Substitutions in a minibinder against ubiquitin-conjugating enzyme E2 G2

Target sequence: QAFTWSKQIFHLLIELTLNPPEGIVAGPMNEENFFEWEALIMGPEDTCFEFGVFPAILSFPLDYPLSPPKMRFTCEMFHPNIYPDGRVCISILHAPGDDPMGYESSAERWSPVQSVEKILLSVVSMLAEPNDESGANVDASKMWRDDREQFYKIAKQIVQKSLGL

Starting binder sequence: QSLADQLEEALRELEAILRRARANGGEFSDEDEEALRAVLREIFALMQRAIASGEQSKAAAFEELREAPRRSQ

All structures here, and all gains, losses and ties in binding, are computed rather than measured.

Trial 1. What happens to binding when the binder carries Arg22Gln + Glu33Val?

Result: It likely falls sharply below the starting design. In helix 1, Arg22 hydrogen-bonds to the backbone of target Gly164, which the shorter glutamine only grazes. In helix 2, valine keeps Glu33's contact with target Phe51. Binder Lys58 also loses its salt bridge to target Glu38.

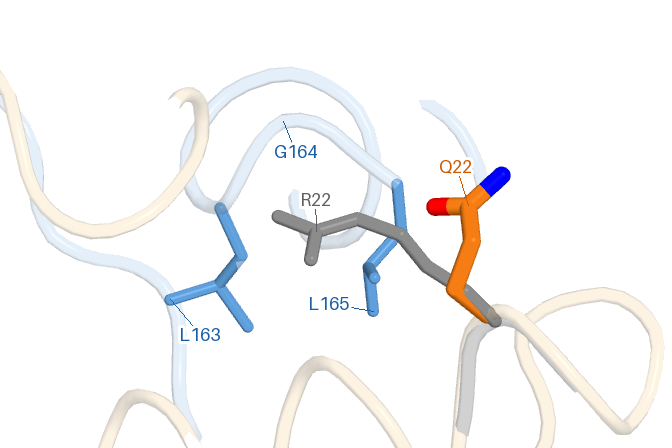
Arg22Gln near target Leu163, Gly164 and Leu165, with the old side chain gray, the new one orange and target residues blue. The close-ups each come from a single predicted structure, whose polar contacts are dashed; the text counts only contacts that most of the models share.

Trial 2. Is Ala59Asn + Leu65Tyr + Arg66Tyr harmful or helpful?

Result: Harmful, the prediction suggests. In helix 3, Leu65 rests on target Leu40 and Arg66 on target Pro55, but neither tyrosine finds a lasting contact. Position 59 has none before or after. The added bulk seems to cost packing without replacing it.

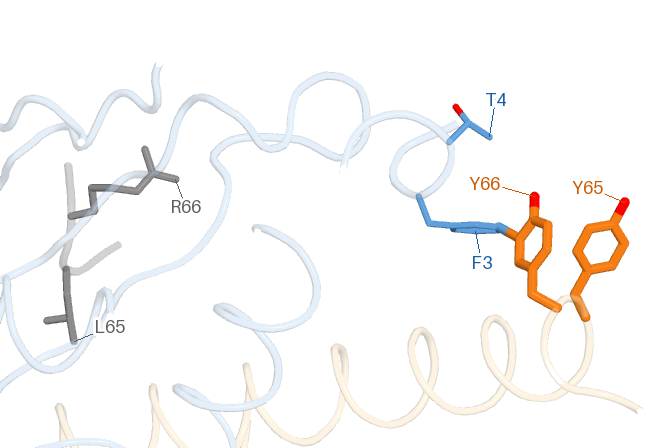
Leu65Tyr and Arg66Tyr with target Phe3 and Thr4, the old binder overlaid on the new pose.

Trial 3. True or false: Leu18Phe + Arg37Asn + Arg41Tyr binds less tightly than the running best.

Result: True, it is predicted to bind far less tightly, and no reliable pose emerges. In the running best, Leu18 of helix 1 lies against target Leu163 and Leu165. In helix 2, Arg37 pairs with target Glu50, and Arg41 with target Glu22 and Glu45. Removing positive charge opposite these acids is a plausible cause.

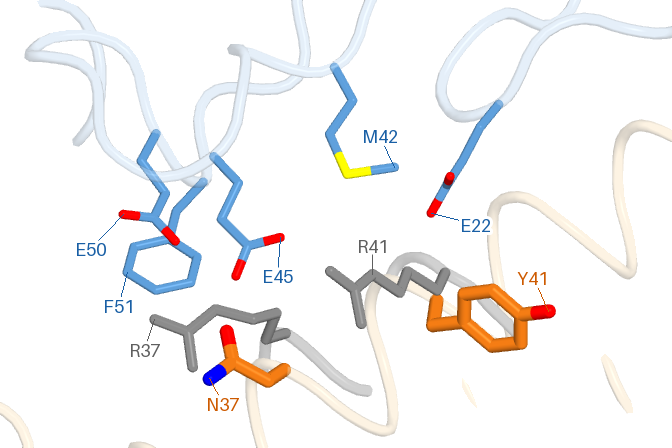
Arg37Asn and Arg41Tyr overlaid on the earlier pose, near target Glu22, Glu45 and Glu50.

Trial 4. Does Leu7Tyr + Glu33Lys leave binding unchanged?

Result: No, predicted binding goes up, and this variant becomes the running best. Position 7, in helix 1, has no stable target contact either way. Lys33 leans on target Phe51 as the glutamate did. A positive charge may better suit the acidic target loop containing Glu50, but no salt bridge from Lys33 appears, and neither substitution is tested alone.

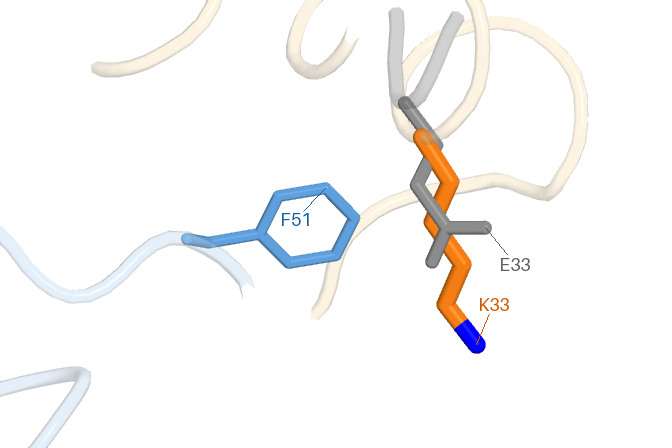
Glu33Lys beside target Phe51.

Trial 5. If Arg37Asn + Leu65Ile were made, would you expect a stronger or weaker binder?

Result: Much weaker, as modelled. Asn37 hydrogen-bonds to target Glu45 but gives up arginine's salt bridge to target Glu50 and its packing on target Phe51. Ile65 settles against target Leu40, which Leu65 now only brushes. The short, neutral residue at 37 is the likelier culprit.

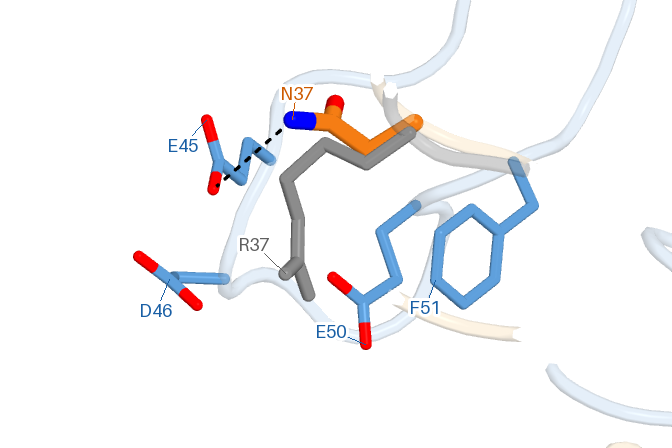
Arg37Asn among target Glu45, Asp46, Glu50 and Phe51.

Trial 6. Where does Leu18Glu + Ala59Leu land relative to the running best?

Result: Far below it in the prediction, and in a different pose. Position 18 leaves target Leu163 and Leu165 for target Ile14, while Leu59 skims target Met42 and Phe51, where alanine had no partner. A carboxylate probably suits that leucine patch poorly.

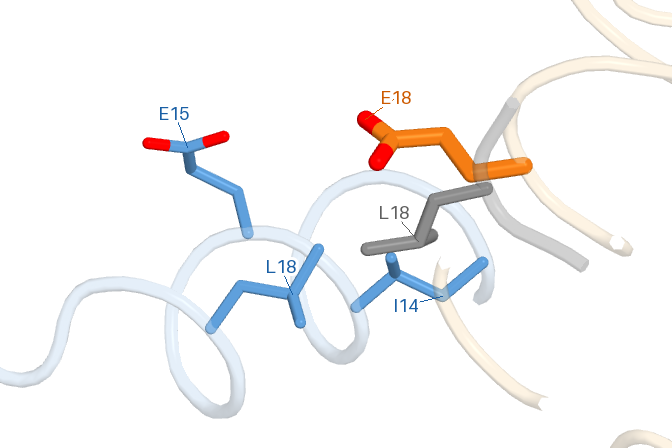
Leu18Glu with target Ile14, Glu15 and Leu18, the old binder overlaid on the new pose.

Trial 7. What happens to binding with Leu18Ile + Arg41Gln + Phe62Trp?

Result: It likely drops steeply. Ile18 keeps the leucine's contacts, but neutral Gln41 cannot form salt bridges to target Glu22 and Glu45. In helix 3, Trp62 still covers target Glu38, Ala39 and Leu40 but loses target Val25. Lost charge, extra bulk or both could be responsible.

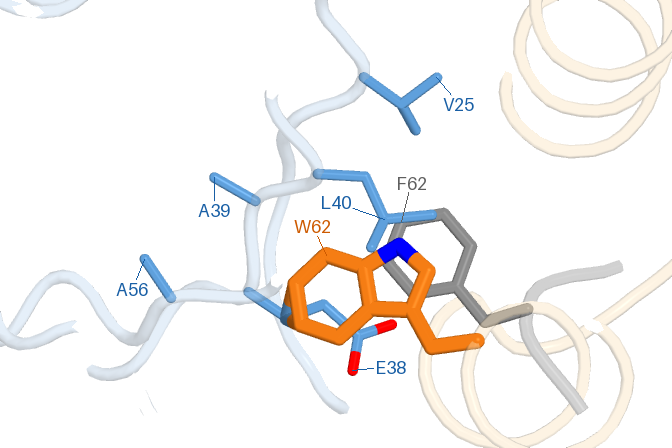
Phe62Trp near target Val25, Glu38, Ala39 and Leu40.

Trial 8. Is Arg22Gln + Phe28Trp + Phe44Asn harmful or helpful?

Result: Very harmful, apparently, with no dependable pose predicted. In the running best, Arg22 and the loop residue Phe28 both touch target Leu165. Phe44, in helix 2, spreads across target Gly23, Ile24, Leu40, Ile41, Met42 and Val53. A small polar asparagine would be a poor cover for that hydrophobic surface.

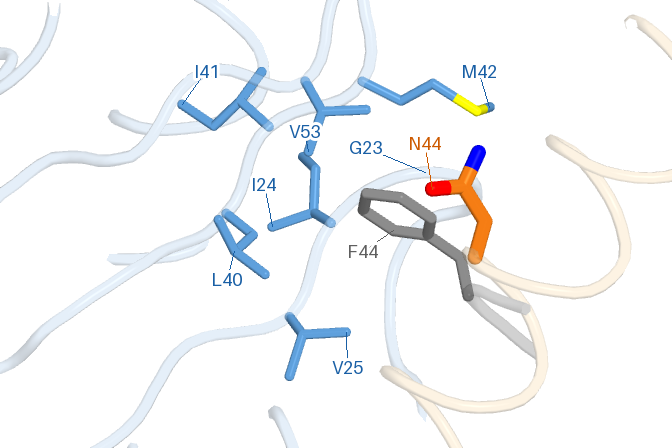
Phe44Asn overlaid on the earlier pose, near target Gly23, Ile24, Leu40 and Met42.

Trial 9. True or false: Met47Leu + Gln48Phe binds less tightly than the running best.

Result: True, by a wide predicted margin. In helix 2, Leu47 keeps methionine's contact with target Val25 but misses target Leu40. Phe48 lies on target Leu16, Thr17 and Pro20, yet cannot reproduce glutamine's hydrogen bonds to the backbone of target Pro21 and Ile24. Extra nonpolar contact seems not to repay these losses.

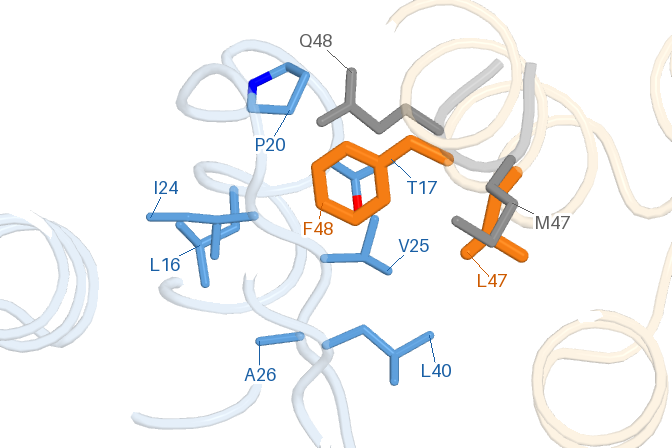
Met47Leu and Gln48Phe near target Thr17, Pro20, Ile24, Val25 and Leu40.

Trial 10. Does Leu36Tyr + Leu40Ala leave binding unchanged?

Result: No, computed binding falls a long way, and the pose shifts. Both leucines, in binder helix 2, press on target Phe51. Tyr36 keeps that contact, hydrogen-bonds to the same residue's backbone and reaches target Leu163, but Ala40 merely grazes target Met42. Enlarging one side chain and shrinking its neighbor may spoil the fit around the target's ring.

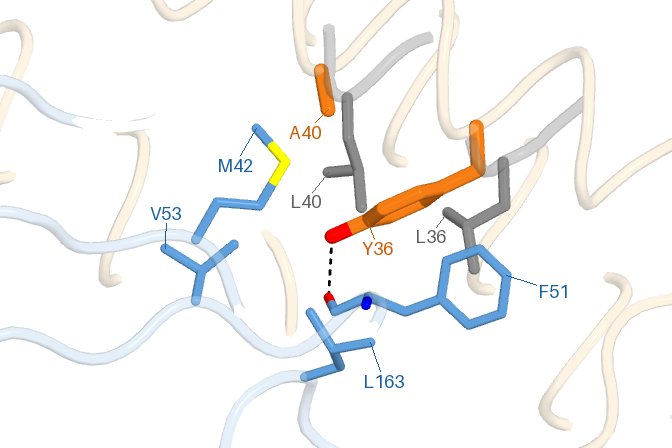
Leu36Tyr and Leu40Ala near target Met42, Phe51, Val53 and Leu163.

Trial 11. If Ala59Asn + Leu65Tyr + Arg66Tyr were made in the present running best, would you expect a stronger or weaker binder?

Result: Weaker, by prediction. The original residues now have at most light contact, and their replacements make no lasting ones. The cost may be indirect: binder Lys58 loses target Gly27 and its salt bridge to target Glu38, and binder Phe62 loses target Leu40.

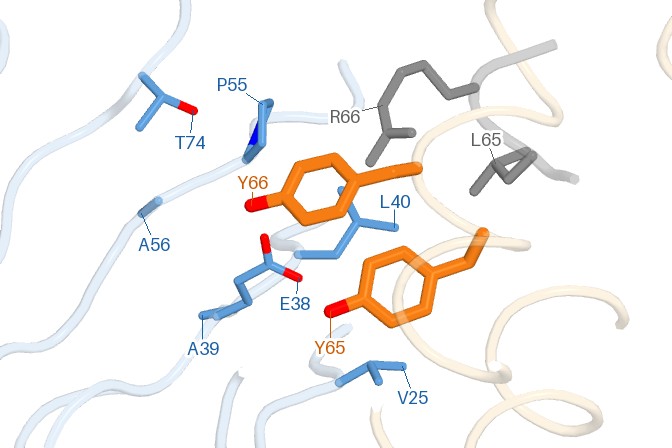
Leu65Tyr and Arg66Tyr near target Glu38, Leu40 and Pro55.

Trial 12. Where does Arg37Tyr + Gln48Met + Ala52Asn land relative to the running best?

Result: Far below it, as computed. Tyr37 retains packing and hydrogen-bonds to target Glu45, but the salt bridge to target Glu50 is gone. Met48 touches target Pro20 and Val25 without glutamine's backbone hydrogen bonds. Near the end of helix 2, Asn52 bonds to the backbone of target Thr17, which alanine hardly reached, evidently too little to compensate.

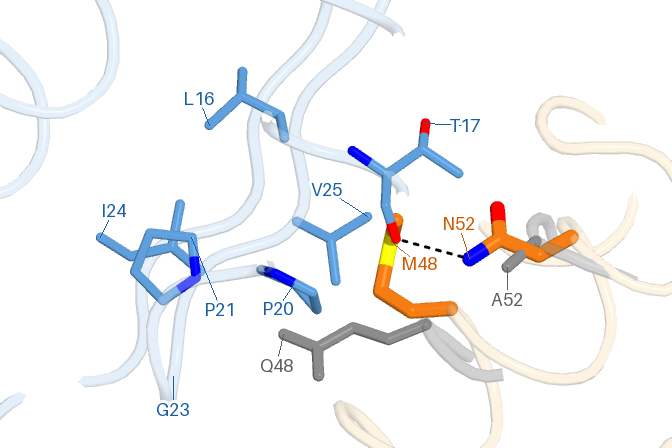
Gln48Met and Ala52Asn near target Thr17, Pro20, Pro21 and Ile24.

Trial 13. What happens to binding with Arg37Tyr + Lys58His?

Result: It likely goes far down. Tyr37 again lacks the salt bridge to target Glu50. In helix 3, His58 trades lysine's pairing with target Glu38 for a backbone hydrogen bond to target Ala26 and contact with target Pro28. Binder Arg41 also parts from target Glu45. These acids appear to favor charged partners.

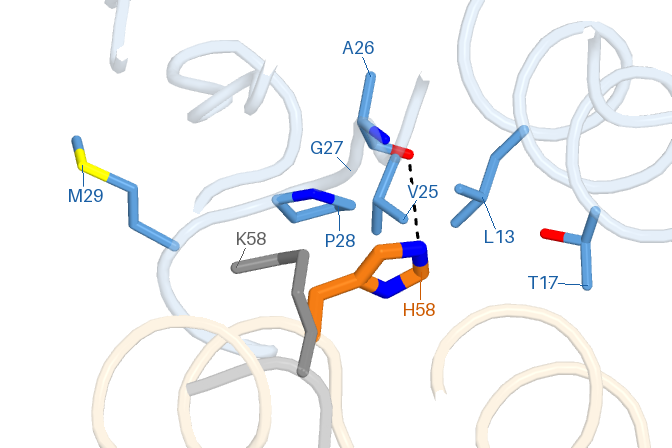
Lys58His beside target Ala26, Gly27 and Pro28.

Trial 14. Is Phe44Val + Phe62Trp harmful or helpful?

Result: Very harmful, in the model. Val44 touches target Gly23, Val25 and Met42 but loses target Ile24, Leu40, Ile41 and Val53. Trp62 keeps most of phenylalanine's contacts, apart from target Ala39. Valine is probably too small to replace the ring at 44, though the tryptophan may contribute.

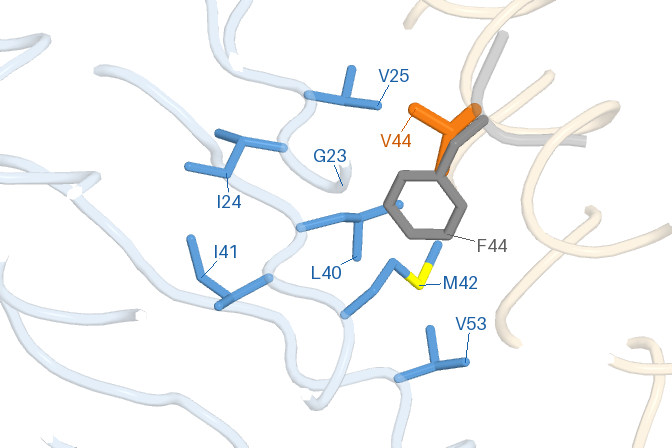
Phe44Val over target Gly23, Val25, Leu40 and Met42.

Trial 15. True or false: Phe44Ile + Pro69Ser binds less tightly than the running best.

Result: True, it is expected to bind much less tightly. Ile44 covers the same reduced patch as valine. Late in helix 3, Ser69 replaces proline's packing on target Leu163 with a hydrogen bond to its backbone. Position 44 seems to need breadth as well as hydrophobicity.

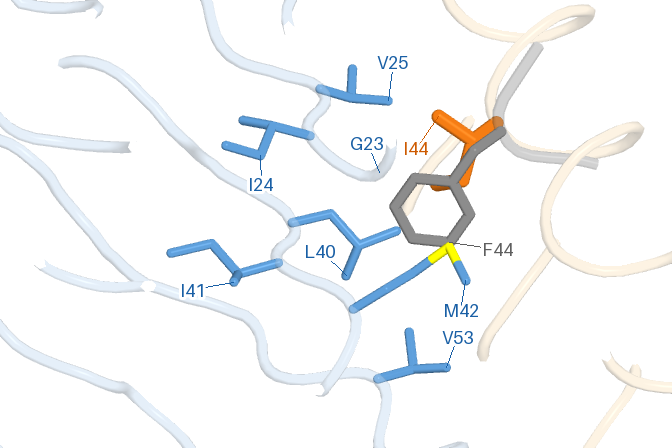
Phe44Ile over target Gly23, Val25, Leu40 and Met42.

Trial 16. Does Phe28Tyr + Ala52Ser leave binding unchanged?

Result: No, modelled binding drops sharply. Phe28 sits against target Leu165, whereas Tyr28 only skims target Leu163 and Leu165. Ser52, like alanine, scarcely meets target Thr17, and binder Lys58 loses its salt bridge. A hydroxyl may be unwelcome by the leucines, but the contacts hardly explain so large a drop.

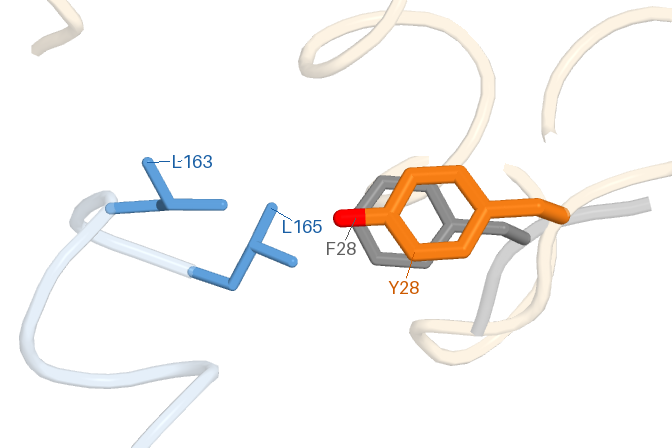
Phe28Tyr beside target Leu163 and Leu165.

Trial 17. If Ala21Lys + Leu36Arg were made, would you expect a stronger or weaker binder?

Result: Far weaker, by prediction, with no trustworthy pose. In the running best, Ala21 of helix 1 meets target Leu165, and Leu36 meets target Phe51. Long, charged side chains probably fit these nonpolar spots badly, even though positive charge suits other positions.

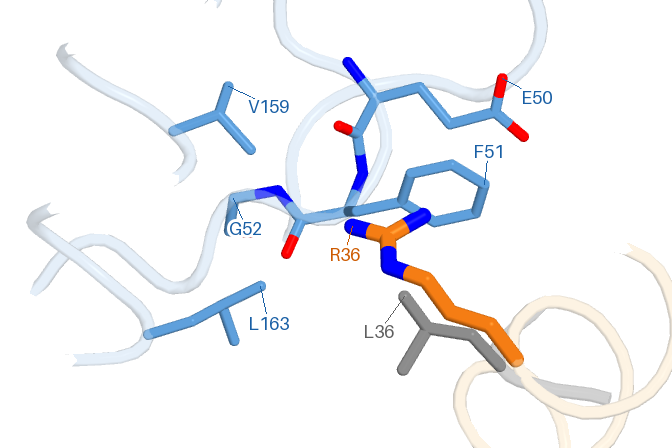
Leu36Arg overlaid on the earlier pose, near target Glu50, Phe51 and Leu163.

Trial 18. Where does Leu14Phe + Phe62Ile + Pro69Val land relative to the running best?

Result: Above it in the prediction, so it becomes the running best. In helix 1, Phe14 reaches target Leu163, where leucine had no steady partner. The smaller Ile62 keeps target Glu38 and Leu40, while binder Lys58 gains target Val25 and Ala26. Val69 touches target Leu163 more lightly than proline, and binder Gln73 gains a hydrogen bond to the backbone of target Gly164. New packing at 14 and extra room near 58 may both help, but the credit cannot be divided.

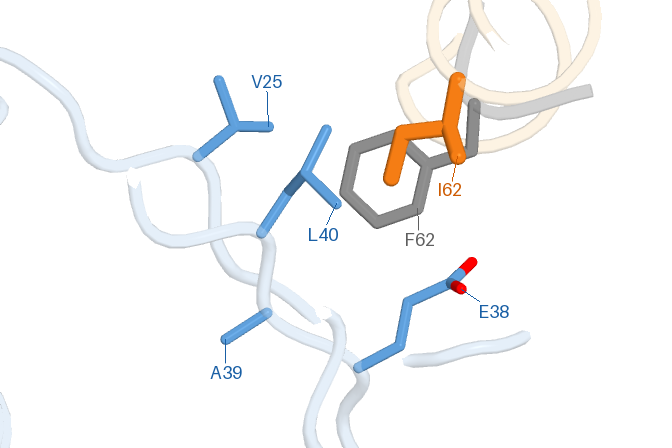
Phe62Ile near target Val25, Glu38, Ala39 and Leu40.

Trial 19. What happens to binding with Leu36Ala + Ala50Leu + Val69Ile?

Result: It likely stays about level, and the running best is retained. Ala36 still contacts target Phe51, and position 50, in helix 2, stays clear of the target. Ile69 packs more firmly on target Leu163, but binder Gln73 loses its hydrogen bond. Gains and losses may cancel.

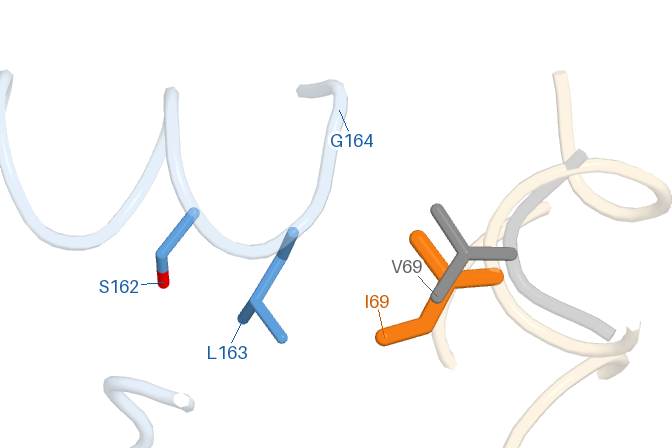
Val69Ile beside target Ser162, Leu163 and Gly164.

The best design overall comes from trial 18 and carries Leu7Tyr + Leu14Phe + Glu33Lys + Phe62Ile + Pro69Val. Its interface is modelled with confidence, and it is predicted to bind far better than the start.

Final binder sequence: QSLADQYEEALREFEAILRRARANGGEFSDEDKEALRAVLREIFALMQRAIASGEQSKAAAIEELREAVRRSQ

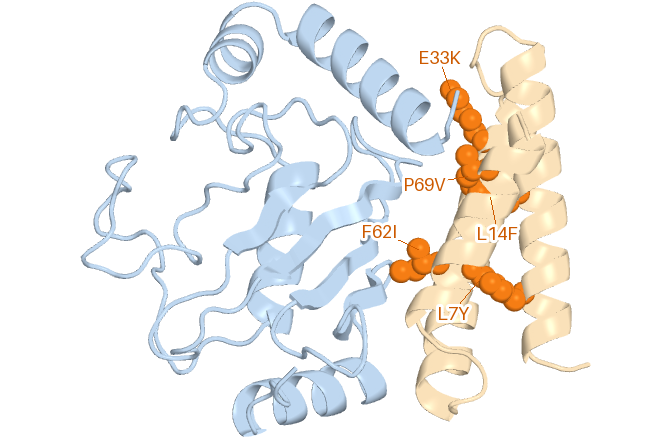
The final complex, with the target pale blue, the binder pale orange and side chains that differ from the start as orange spheres.

Since every trial combines substitutions, what this target wants at each position is an inference. The predictions favor a binder built around helix 2, with a broad aromatic Phe44 on the surface around target Ile24, Leu40 and Met42, a long nonpolar Met47 beside it, and Gln48 bonding to the target's backbone. Target Phe51 is best served by binder Leu40 and a leucine or alanine at 36.

They also favor long, positive side chains opposite the target's acids: binder Arg37 for target Glu50, Arg41 for target Glu45 and Lys58 for target Glu38, with Lys33 nearby on target Phe51. Target Leu163 and Leu165 call for nonpolar cover from binder Phe14, Leu18, Ala21 and Phe28, while binder Arg22 bonds to the backbone of target Gly164. In helix 3, isoleucine suits 62, and valine or isoleucine suits 69.

The predictions argue against shrinking binder residues 40 or 44, neutralizing 37, 41 or 58, removing the amide at 48, placing charge at 18, 21 or 36, and adding bulk at 28, 62 or 65.